The target is an AlpA family phage regulatory protein from Vibrio.

Target sequence: MTDKNSKNTSLKHLPRTNPLLIRRKEIIELFGRSGSFVDSFIKKQEDFPKQVSYGCYSRKEVEEWLKNKGFL

Starting antibody Fv, with heavy (HC) and light (LC) chains each numbered sequentially: VH: QVQLQQSGAEVKKPGESLKISCEASGYGSKVKNFGWVRQMPGKGLEWMGIISLVLDLSRYSPPFQGQVTITADRSITTAYLEWSSLKASDTAMYYCARGLFDLGGVILDPWGQGTLVTVSS VL: DIQMTQSPDSLAVSLGERATINCESSQTLFSSRVGKSSLAWYQQKPGQPPKLLISWASTRASGVPDRFSGSGSGTSFTLTISSLQAEDVAVYYCQQYLKTPYTFGQGTRLEIK

This is the structural model for those sequences.
């Protein structure tokens, strides 16, 4: 069975990114700035979500932080 | 010490446009965020919004979204508050303030002297 | 939106006496990431712009006299002036900065009795 379109017709859009996690690279893309700029900006935010592992954050917490600060 | 100098008082008619300014000096190149606060005659303080010069991004309180435009010129460390069409209900004192960087500019210190805007026929 | 309610709306206090101003938020202002409440106090003297007094509920801003203190956590906060001076006549505002819009309380007018 090779009908890949029937599986995809029930899905409107799948994100290319992890729905639970966001990496430093994606945060850089979100801000549209250099990596060093984003690192410096995040470091100065006392209440920014903590990493769940090196360079990796909870997507939910980052998005909530952005909403609470009015960036979203 | 950072000092904020606002443009002078304005007397306008309904329907006119207006752009008021807030210029930072002293440590002017160090100012990263400007907030705007409205105080209607005899009333309290209303948070209008803030602009990040670093992110080049403005954020507004819902009542002001689409009603005013907050912009800045990073080269002269100046923020602006602009109306395309003033209403009599826009009569108020307008303060700018530096937003402290470490919280995305949400704590306001110091404040400018205020710009009184009067809109009447 | 987080609503901020101050009490009383006005009060008169004798020189040298203690003044107490309360602020209540409709939601907790505690930030678990910081371990502090996201609340500021501002003073607006007659004819002047507001001035920051207190951040993080209890941290005095630079140059603010020791007679000003802030306390509280969660949803209930207090500004105390331990010995009122004539120059303390002002309207006092609390502000939350946990979630946009960063709303102010309605203000408390403080006068000399």

All structures and binding effects described here are computed, not measured.

Q: HC Asn33 has no steady target contact, and HC Leu103 grazes target Gln45 and Lys69. Could changing Asn33 to Glu and Leu103 to Arg weaken the interaction?

A: Unlikely; it is predicted to strengthen, and both changes are kept. The pose shifts, leaving Glu33 brushing target Phe41 and Arg103 brushing target Glu46. HC Leu57 now packs on target Phe31, HC Phe101 packs on target Gln45, and the HC Gly104 backbone hydrogen-bonds to target Lys69. The repositioning may explain the gain, but neither change can be credited alone.

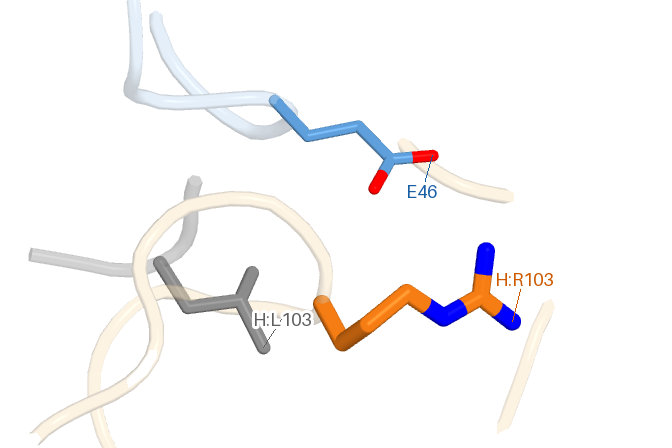
HC Leu103 to Arg near target Glu46, with the old side chain gray, the new one orange and the target blue. These views use one predicted model apiece and draw its polar contacts as dashes; the text counts only contacts that most of the models share.

Q: HC Leu55 packs on target Phe31, Val38, Phe41 and Phe71, and its backbone hydrogen-bonds to target Arg33. HC Arg59 bonds to the target Lys69 backbone and lies against Gly70 and Phe71. How would binding shift with Leu55 to Val and Arg59 to Tyr?

A: It is expected to weaken. The antibody docks differently, with Val55 on target Leu21, Val52 and Ser58, and Tyr59 on target Pro19. Shortening a hydrophobic anchor while replacing a hydrogen-bonding arginine may undermine the earlier pose.

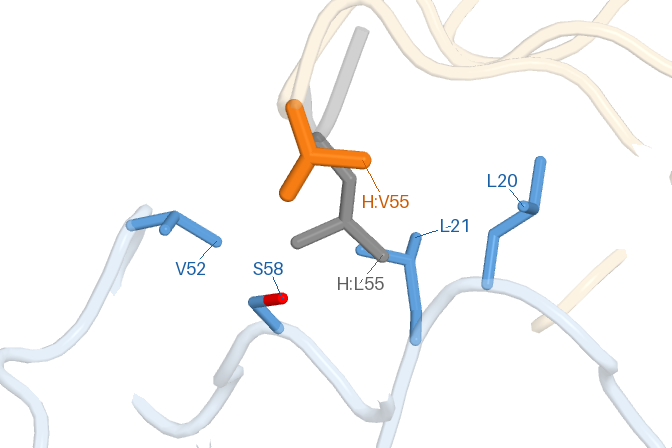
HC Leu55 to Val with target Leu20, Leu21, Val52 and Ser58.

Q: HC Glu33 skims target Phe41, and HC Leu55 sits in the target's phenylalanine cluster. Does Glu33 to Asp with Leu55 to Met bind worse than the best design so far?

A: Yes, it is predicted to bind worse. No reliable pose emerges. Flexible methionine may fit the cluster less well than branched leucine, though the shorter acid could also contribute.

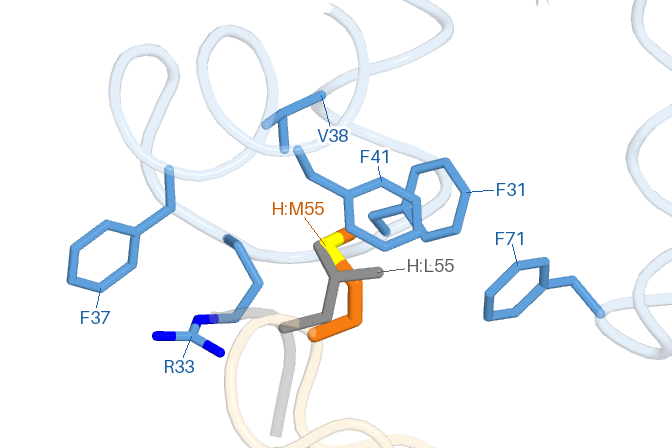
HC Leu55 to Met among target Phe31, Phe37, Val38, Phe41 and Phe71.

Q: HC Phe101 packs on target Phe41 and Gln45, and the HC Gly104 backbone bonds to target Lys69. How is binding affected by Phe101 to Leu and Gly104 to Phe?

A: Negatively, in the prediction. The binding arrangement becomes uncertain. Losing one aromatic ring, or adding another where the backbone approaches the target, could be responsible.

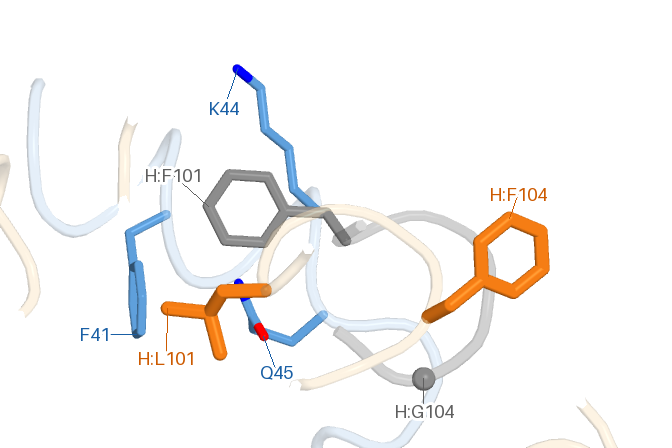
HC Phe101 to Leu and Gly104 to Phe near target Phe41, Lys44 and Gln45.

Q: HC Asp56 lightly touches target Lys7, Asn8 and Arg33. What does Asp56 to Asn do to binding strength?

A: Computed strength stays about the same, and the change is not kept. Asn56 still grazes target Arg33, while HC Arg74 comes near that similarly charged residue. The aspartate's charge seems to add little.

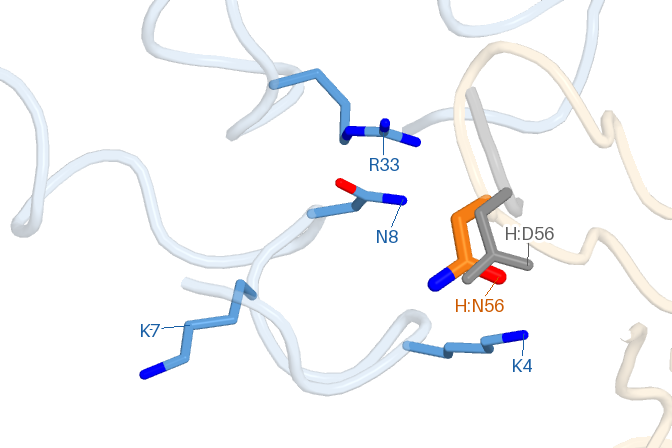
HC Asp56 to Asn near target Lys4, Lys7, Asn8 and Arg33.

Q: HC Asp56 has those same light contacts, and LC Tyr102 brushes target Asn68 and Lys69. How would you describe the impact of Asp56 to Pro with Tyr102 to Phe?

A: Predicted to be negative. Phe102 packs on target Lys69, but Pro56 makes no lasting contact. HC Leu57 leaves target Phe31, LC Thr100 loses its bond to the target Gly70 backbone, and HC Lys32 nears the like charge of target Lys44. Proline may distort its loop, or the missing tyrosine hydroxyl may matter.

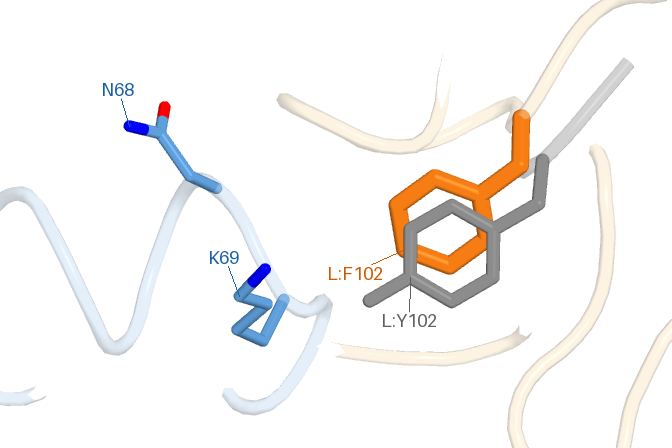
LC Tyr102 to Phe beside target Asn68 and Lys69.

Q: HC Arg59 holds target Lys69, Gly70 and Phe71, and HC Phe101 rests on target Phe41 and Gln45. Could Arg59 to Asp with Phe101 to Trp weaken the interaction?

A: Yes, a large weakening is predicted. No dependable pose is found. Aspartate cannot donate arginine's hydrogen bond, and tryptophan may crowd the site; their effects cannot be separated.

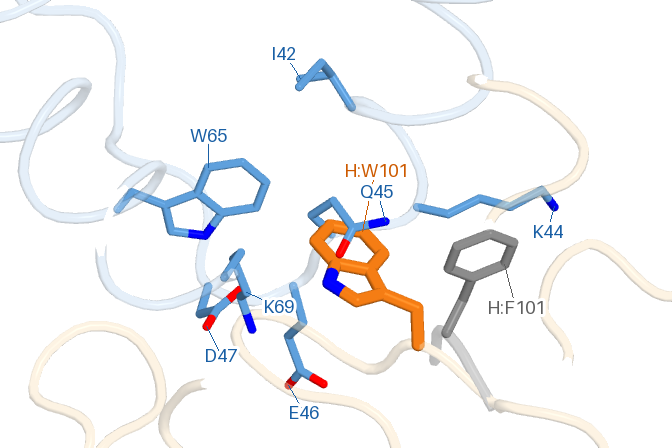
HC Phe101 to Trp, overlaid on the earlier pose, near target Lys44, Gln45, Trp65 and Lys69.

Q: HC Ser52 only just reaches target Phe41. How would binding shift with Ser52 to Thr?

A: It is expected to strengthen, so Thr52 joins the best design so far. It packs on target Phe41, and HC Leu57 gains contact with target Arg33. The extra methyl group probably fills a gap beside the ring, outweighing the approach of HC Lys32 to target Lys44.

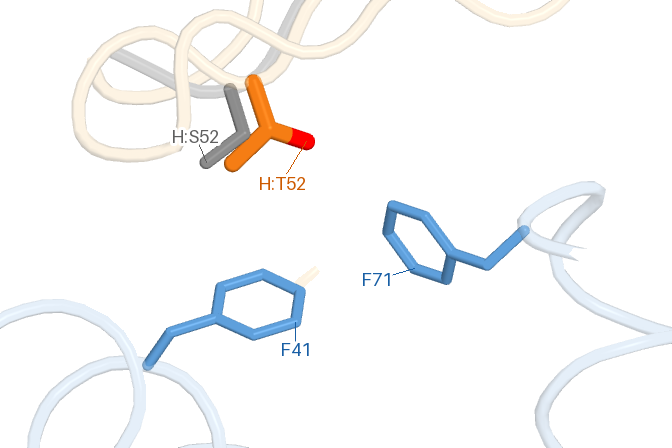
HC Ser52 to Thr beside target Phe41 and Phe71.

Q: LC Lys36, in the first light-chain binding loop, has no steady target contact. Does Lys36 to Gly bind worse than the best design so far?

A: No, it is predicted to bind far better, and the change is carried forward. Gly36 makes no steady contact either, but LC Val34 now packs on target Glu46 and LC Thr100 gains a bond to the target Asn68 backbone. HC Leu55 trades target Phe71 for Phe37, and HC Phe101 leaves target Gln45. The effect looks indirect: glycine may let the loop settle into a better shape.

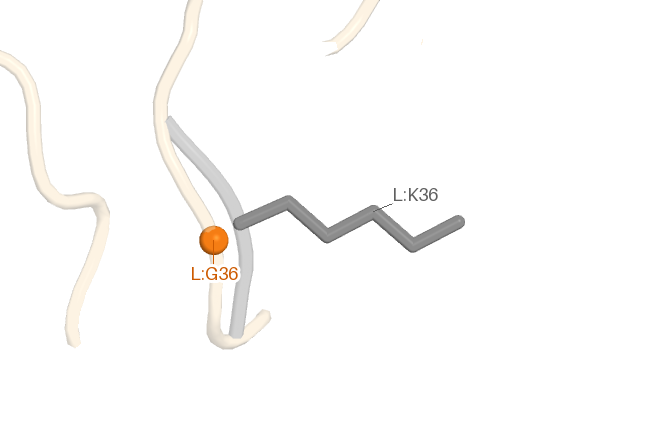
LC Lys36 to Gly, with no target residue close enough to draw.

Q: HC Leu55 now packs on target Phe31, Phe37, Val38 and Phe41, and HC Ser58 grazes target Asn8 and Thr9. How is binding affected by Leu55 to Phe and Ser58 to Gly?

A: Negatively, as modelled. Phe55 keeps leucine's contacts and also packs on target Arg33, while Gly58 has no steady partner. HC Phe101 regains target Gln45, but HC Asp56 loses a backbone bond to target Arg33 and HC Leu57 stops packing there. A larger ring or a looser backbone may displace these neighbours.

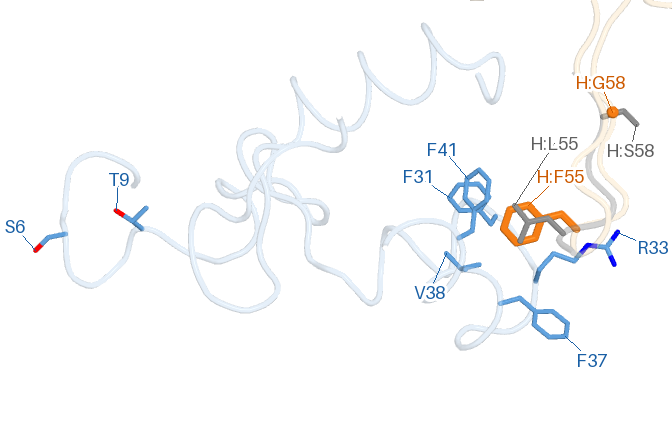
HC Leu55 to Phe and Ser58 to Gly with target Thr9, Phe31, Arg33, Phe37 and Phe41.

Q: HC Gly104 bonds to target Lys69 through its backbone. What does Gly104 to Asp do to binding strength?

A: Predicted strength falls sharply. The pose becomes unreliable. A side chain may not fit this turn, and a negative one could also repel nearby target Asp47.

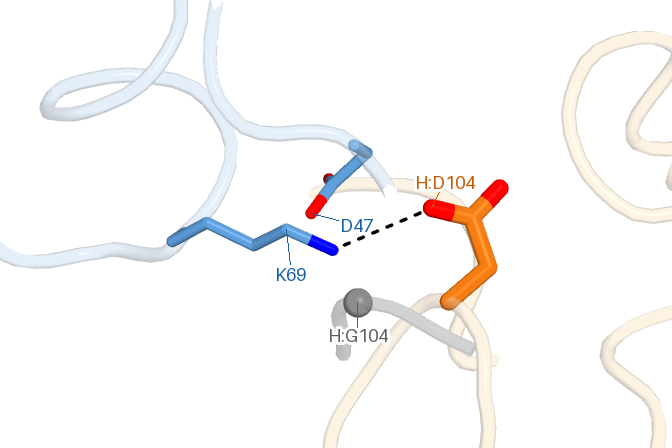
HC Gly104 to Asp near target Asp47 and Lys69.

Q: HC Arg103 now makes a backbone hydrogen bond to target Glu46, and LC Leu98 skims target Asn68 and Lys69. How would you describe the impact of Arg103 to Trp with Leu98 to Phe?

A: Strongly negative, by prediction. No clear docking remains. Either ring might crowd the loops, and a positive charge near target Glu46 is lost.

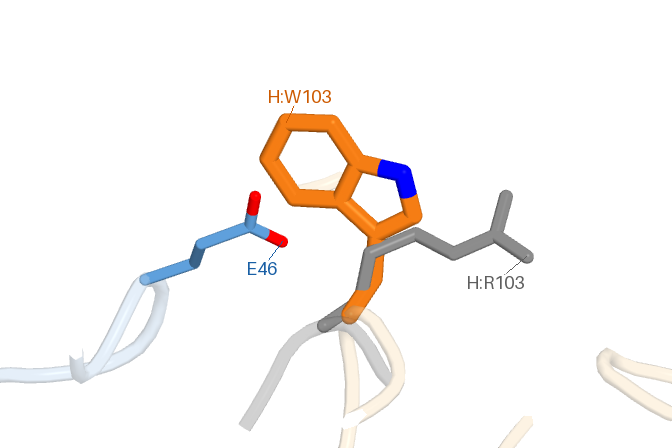
HC Arg103 to Trp, overlaid on the earlier pose, near target Glu46.

Q: LC Arg33 forms a salt bridge with target Glu61, bonds to the target Asp47 backbone, and packs on Asp47 and Pro49. Could Arg33 to Phe weaken the interaction?

A: Yes, it is expected to weaken greatly. The complex has no trustworthy pose. Phenylalanine offers bulk but neither the charge nor the hydrogen bond, which this acidic patch appears to need.

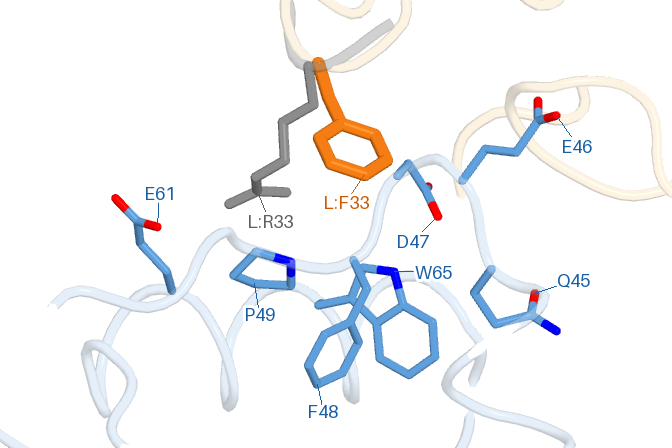
LC Arg33 to Phe, overlaid on the earlier pose, near target Asp47, Pro49 and Glu61.

Q: HC Gly104 has its backbone bond to target Lys69. How would binding shift with Gly104 to Asn?

A: It is predicted to weaken, though less than with aspartate. Asn104 keeps the bond and packs on target Asp47. However, HC Phe101 slips from target Phe41 to Gln45, and HC Leu55 from target Phe37 to Phe71. Even a neutral side chain seems to nudge the hydrophobic contacts aside.

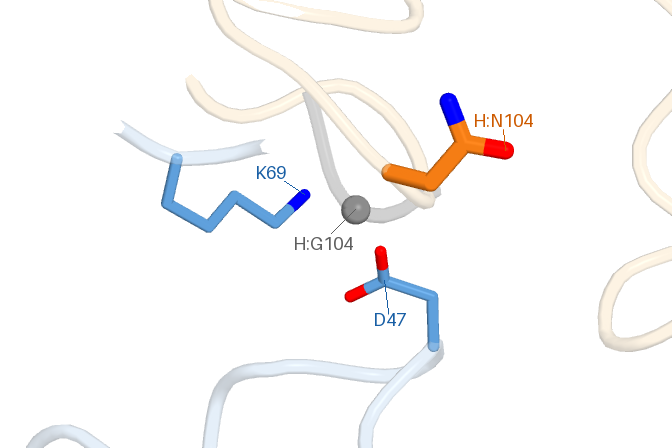
HC Gly104 to Asn near target Asp47 and Lys69.

Q: LC Tyr102 lightly touches target Asn68 and Lys69. Does Tyr102 to Lys bind worse than the best design so far?

A: Yes, far worse in the prediction. No settled pose appears. The new lysine may repel target Lys69, or the ring may be needed to support the binding loops.

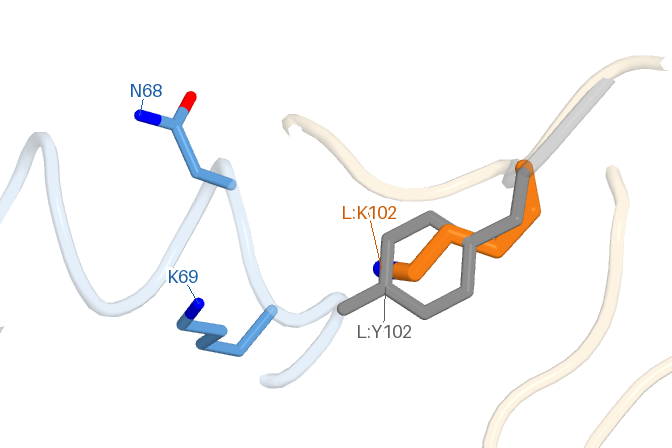
LC Tyr102 to Lys, overlaid on the earlier pose, near target Asn68 and Lys69.

Q: LC Arg33 engages target Asp47, Pro49 and Glu61, and LC Lys99 packs on target Asn68. How is binding affected by Arg33 to Asp and Lys99 to Arg?

A: Very negatively, as computed. The docking is left in doubt. An acid facing an acidic patch is the likelier cause, since replacing LC Arg33 alone was also damaging, but Arg99 is not tested separately.

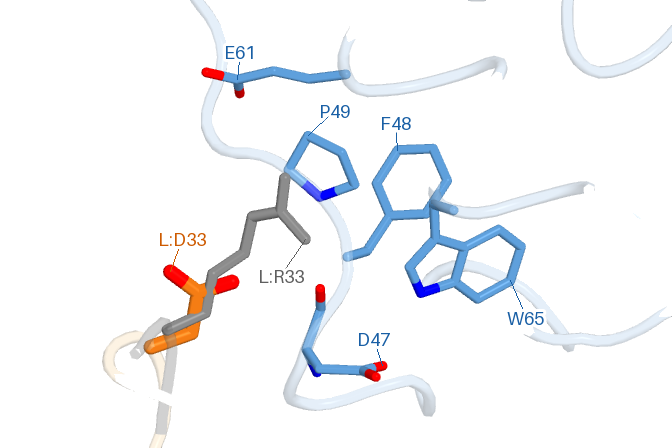
LC Arg33 to Asp, overlaid on the earlier pose, near target Asp47, Pro49 and Glu61.

Q: LC Tyr102 sits at the edge of target Asn68 and Lys69. What does Tyr102 to Thr do to binding strength?

A: Predicted strength drops steeply. Again the pose is uncertain. Threonine is neutral, so repulsion cannot be the whole story at this position. The ring's slight target contacts do not explain the loss; it may brace the antibody itself.

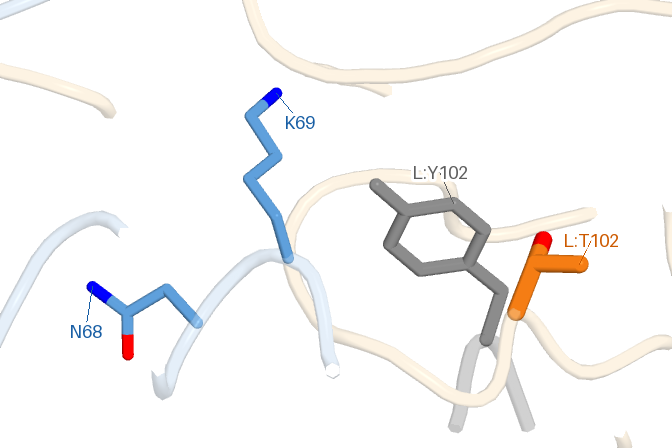
LC Tyr102 to Thr beside target Asn68 and Lys69.

Q: HC Gly105 grazes target Lys69. How would you describe the impact of Gly105 to Lys?

A: Predicted to be strongly negative. No convincing pose results. A long, positive side chain may both strain the loop and repel target Lys69.

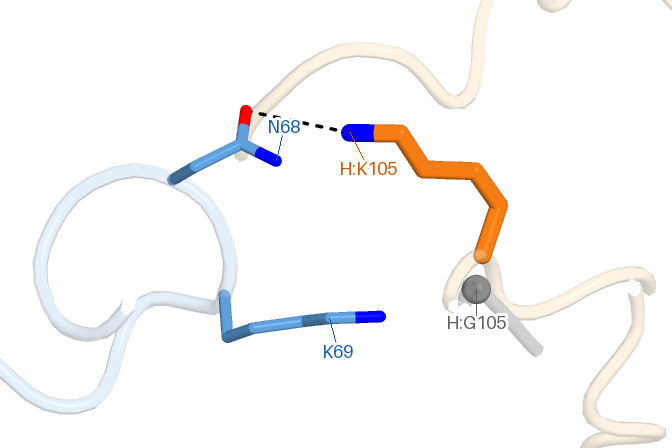
HC Gly105 to Lys near target Asn68 and Lys69.

The best design overall carries HC Asn33 to Glu, Ser52 to Thr and Leu103 to Arg, plus LC Lys36 to Gly. It has a confidently modelled interface and is predicted to bind far better than the start.

Final sequence: VH: QVQLQQSGAEVKKPGESLKISCEASGYGSKVKEFGWVRQMPGKGLEWMGIITLVLDLSRYSPPFQGQVTITADRSITTAYLEWSSLKASDTAMYYCARGLFDRGGVILDPWGQGTLVTVSS VL: DIQMTQSPDSLAVSLGERATINCESSQTLFSSRVGGSSLAWYQQKPGQPPKLLISWASTRASGVPDRFSGSGSGTSFTLTISSLQAEDVAVYYCQQYLKTPYTFGQGTRLEIK

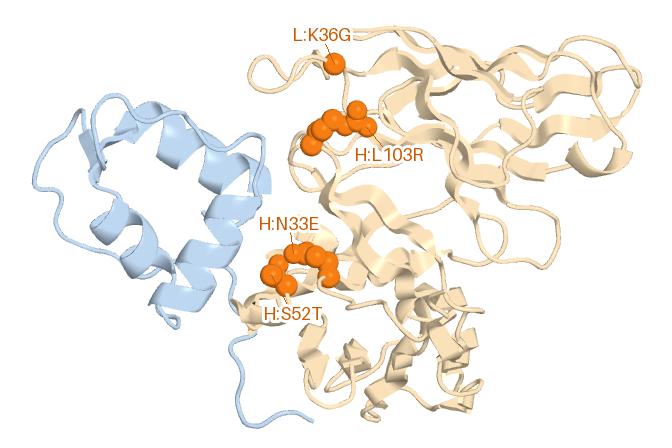
The final complex, with the target pale blue, the antibody pale orange and the changed side chains as orange spheres.

The predictions favor hydrophobic packing on the target's Phe31, Phe37, Val38, Phe41 and Phe71, supplied by HC Val54, Leu55, Leu57 and Phe101 and the methyl of HC Thr52. They favor a positive hydrogen-bond donor, LC Arg33, at target Asp47 and Glu61. Target Asn68 to Gly70 is held by hydrogen bonds from HC Arg59, LC Thr100 and the HC Gly104 backbone.

Behind these contacts, the predictions favor glycine at LC 36, HC 104 and HC 105, and tyrosine at LC 102. They disfavor acids near target Asp47 or Glu61, new lysines beside target Lys69, and added bulk in the HC 104–105 turn. Every design replacing HC Leu55 or Arg59 also fares worse, although each includes a second change.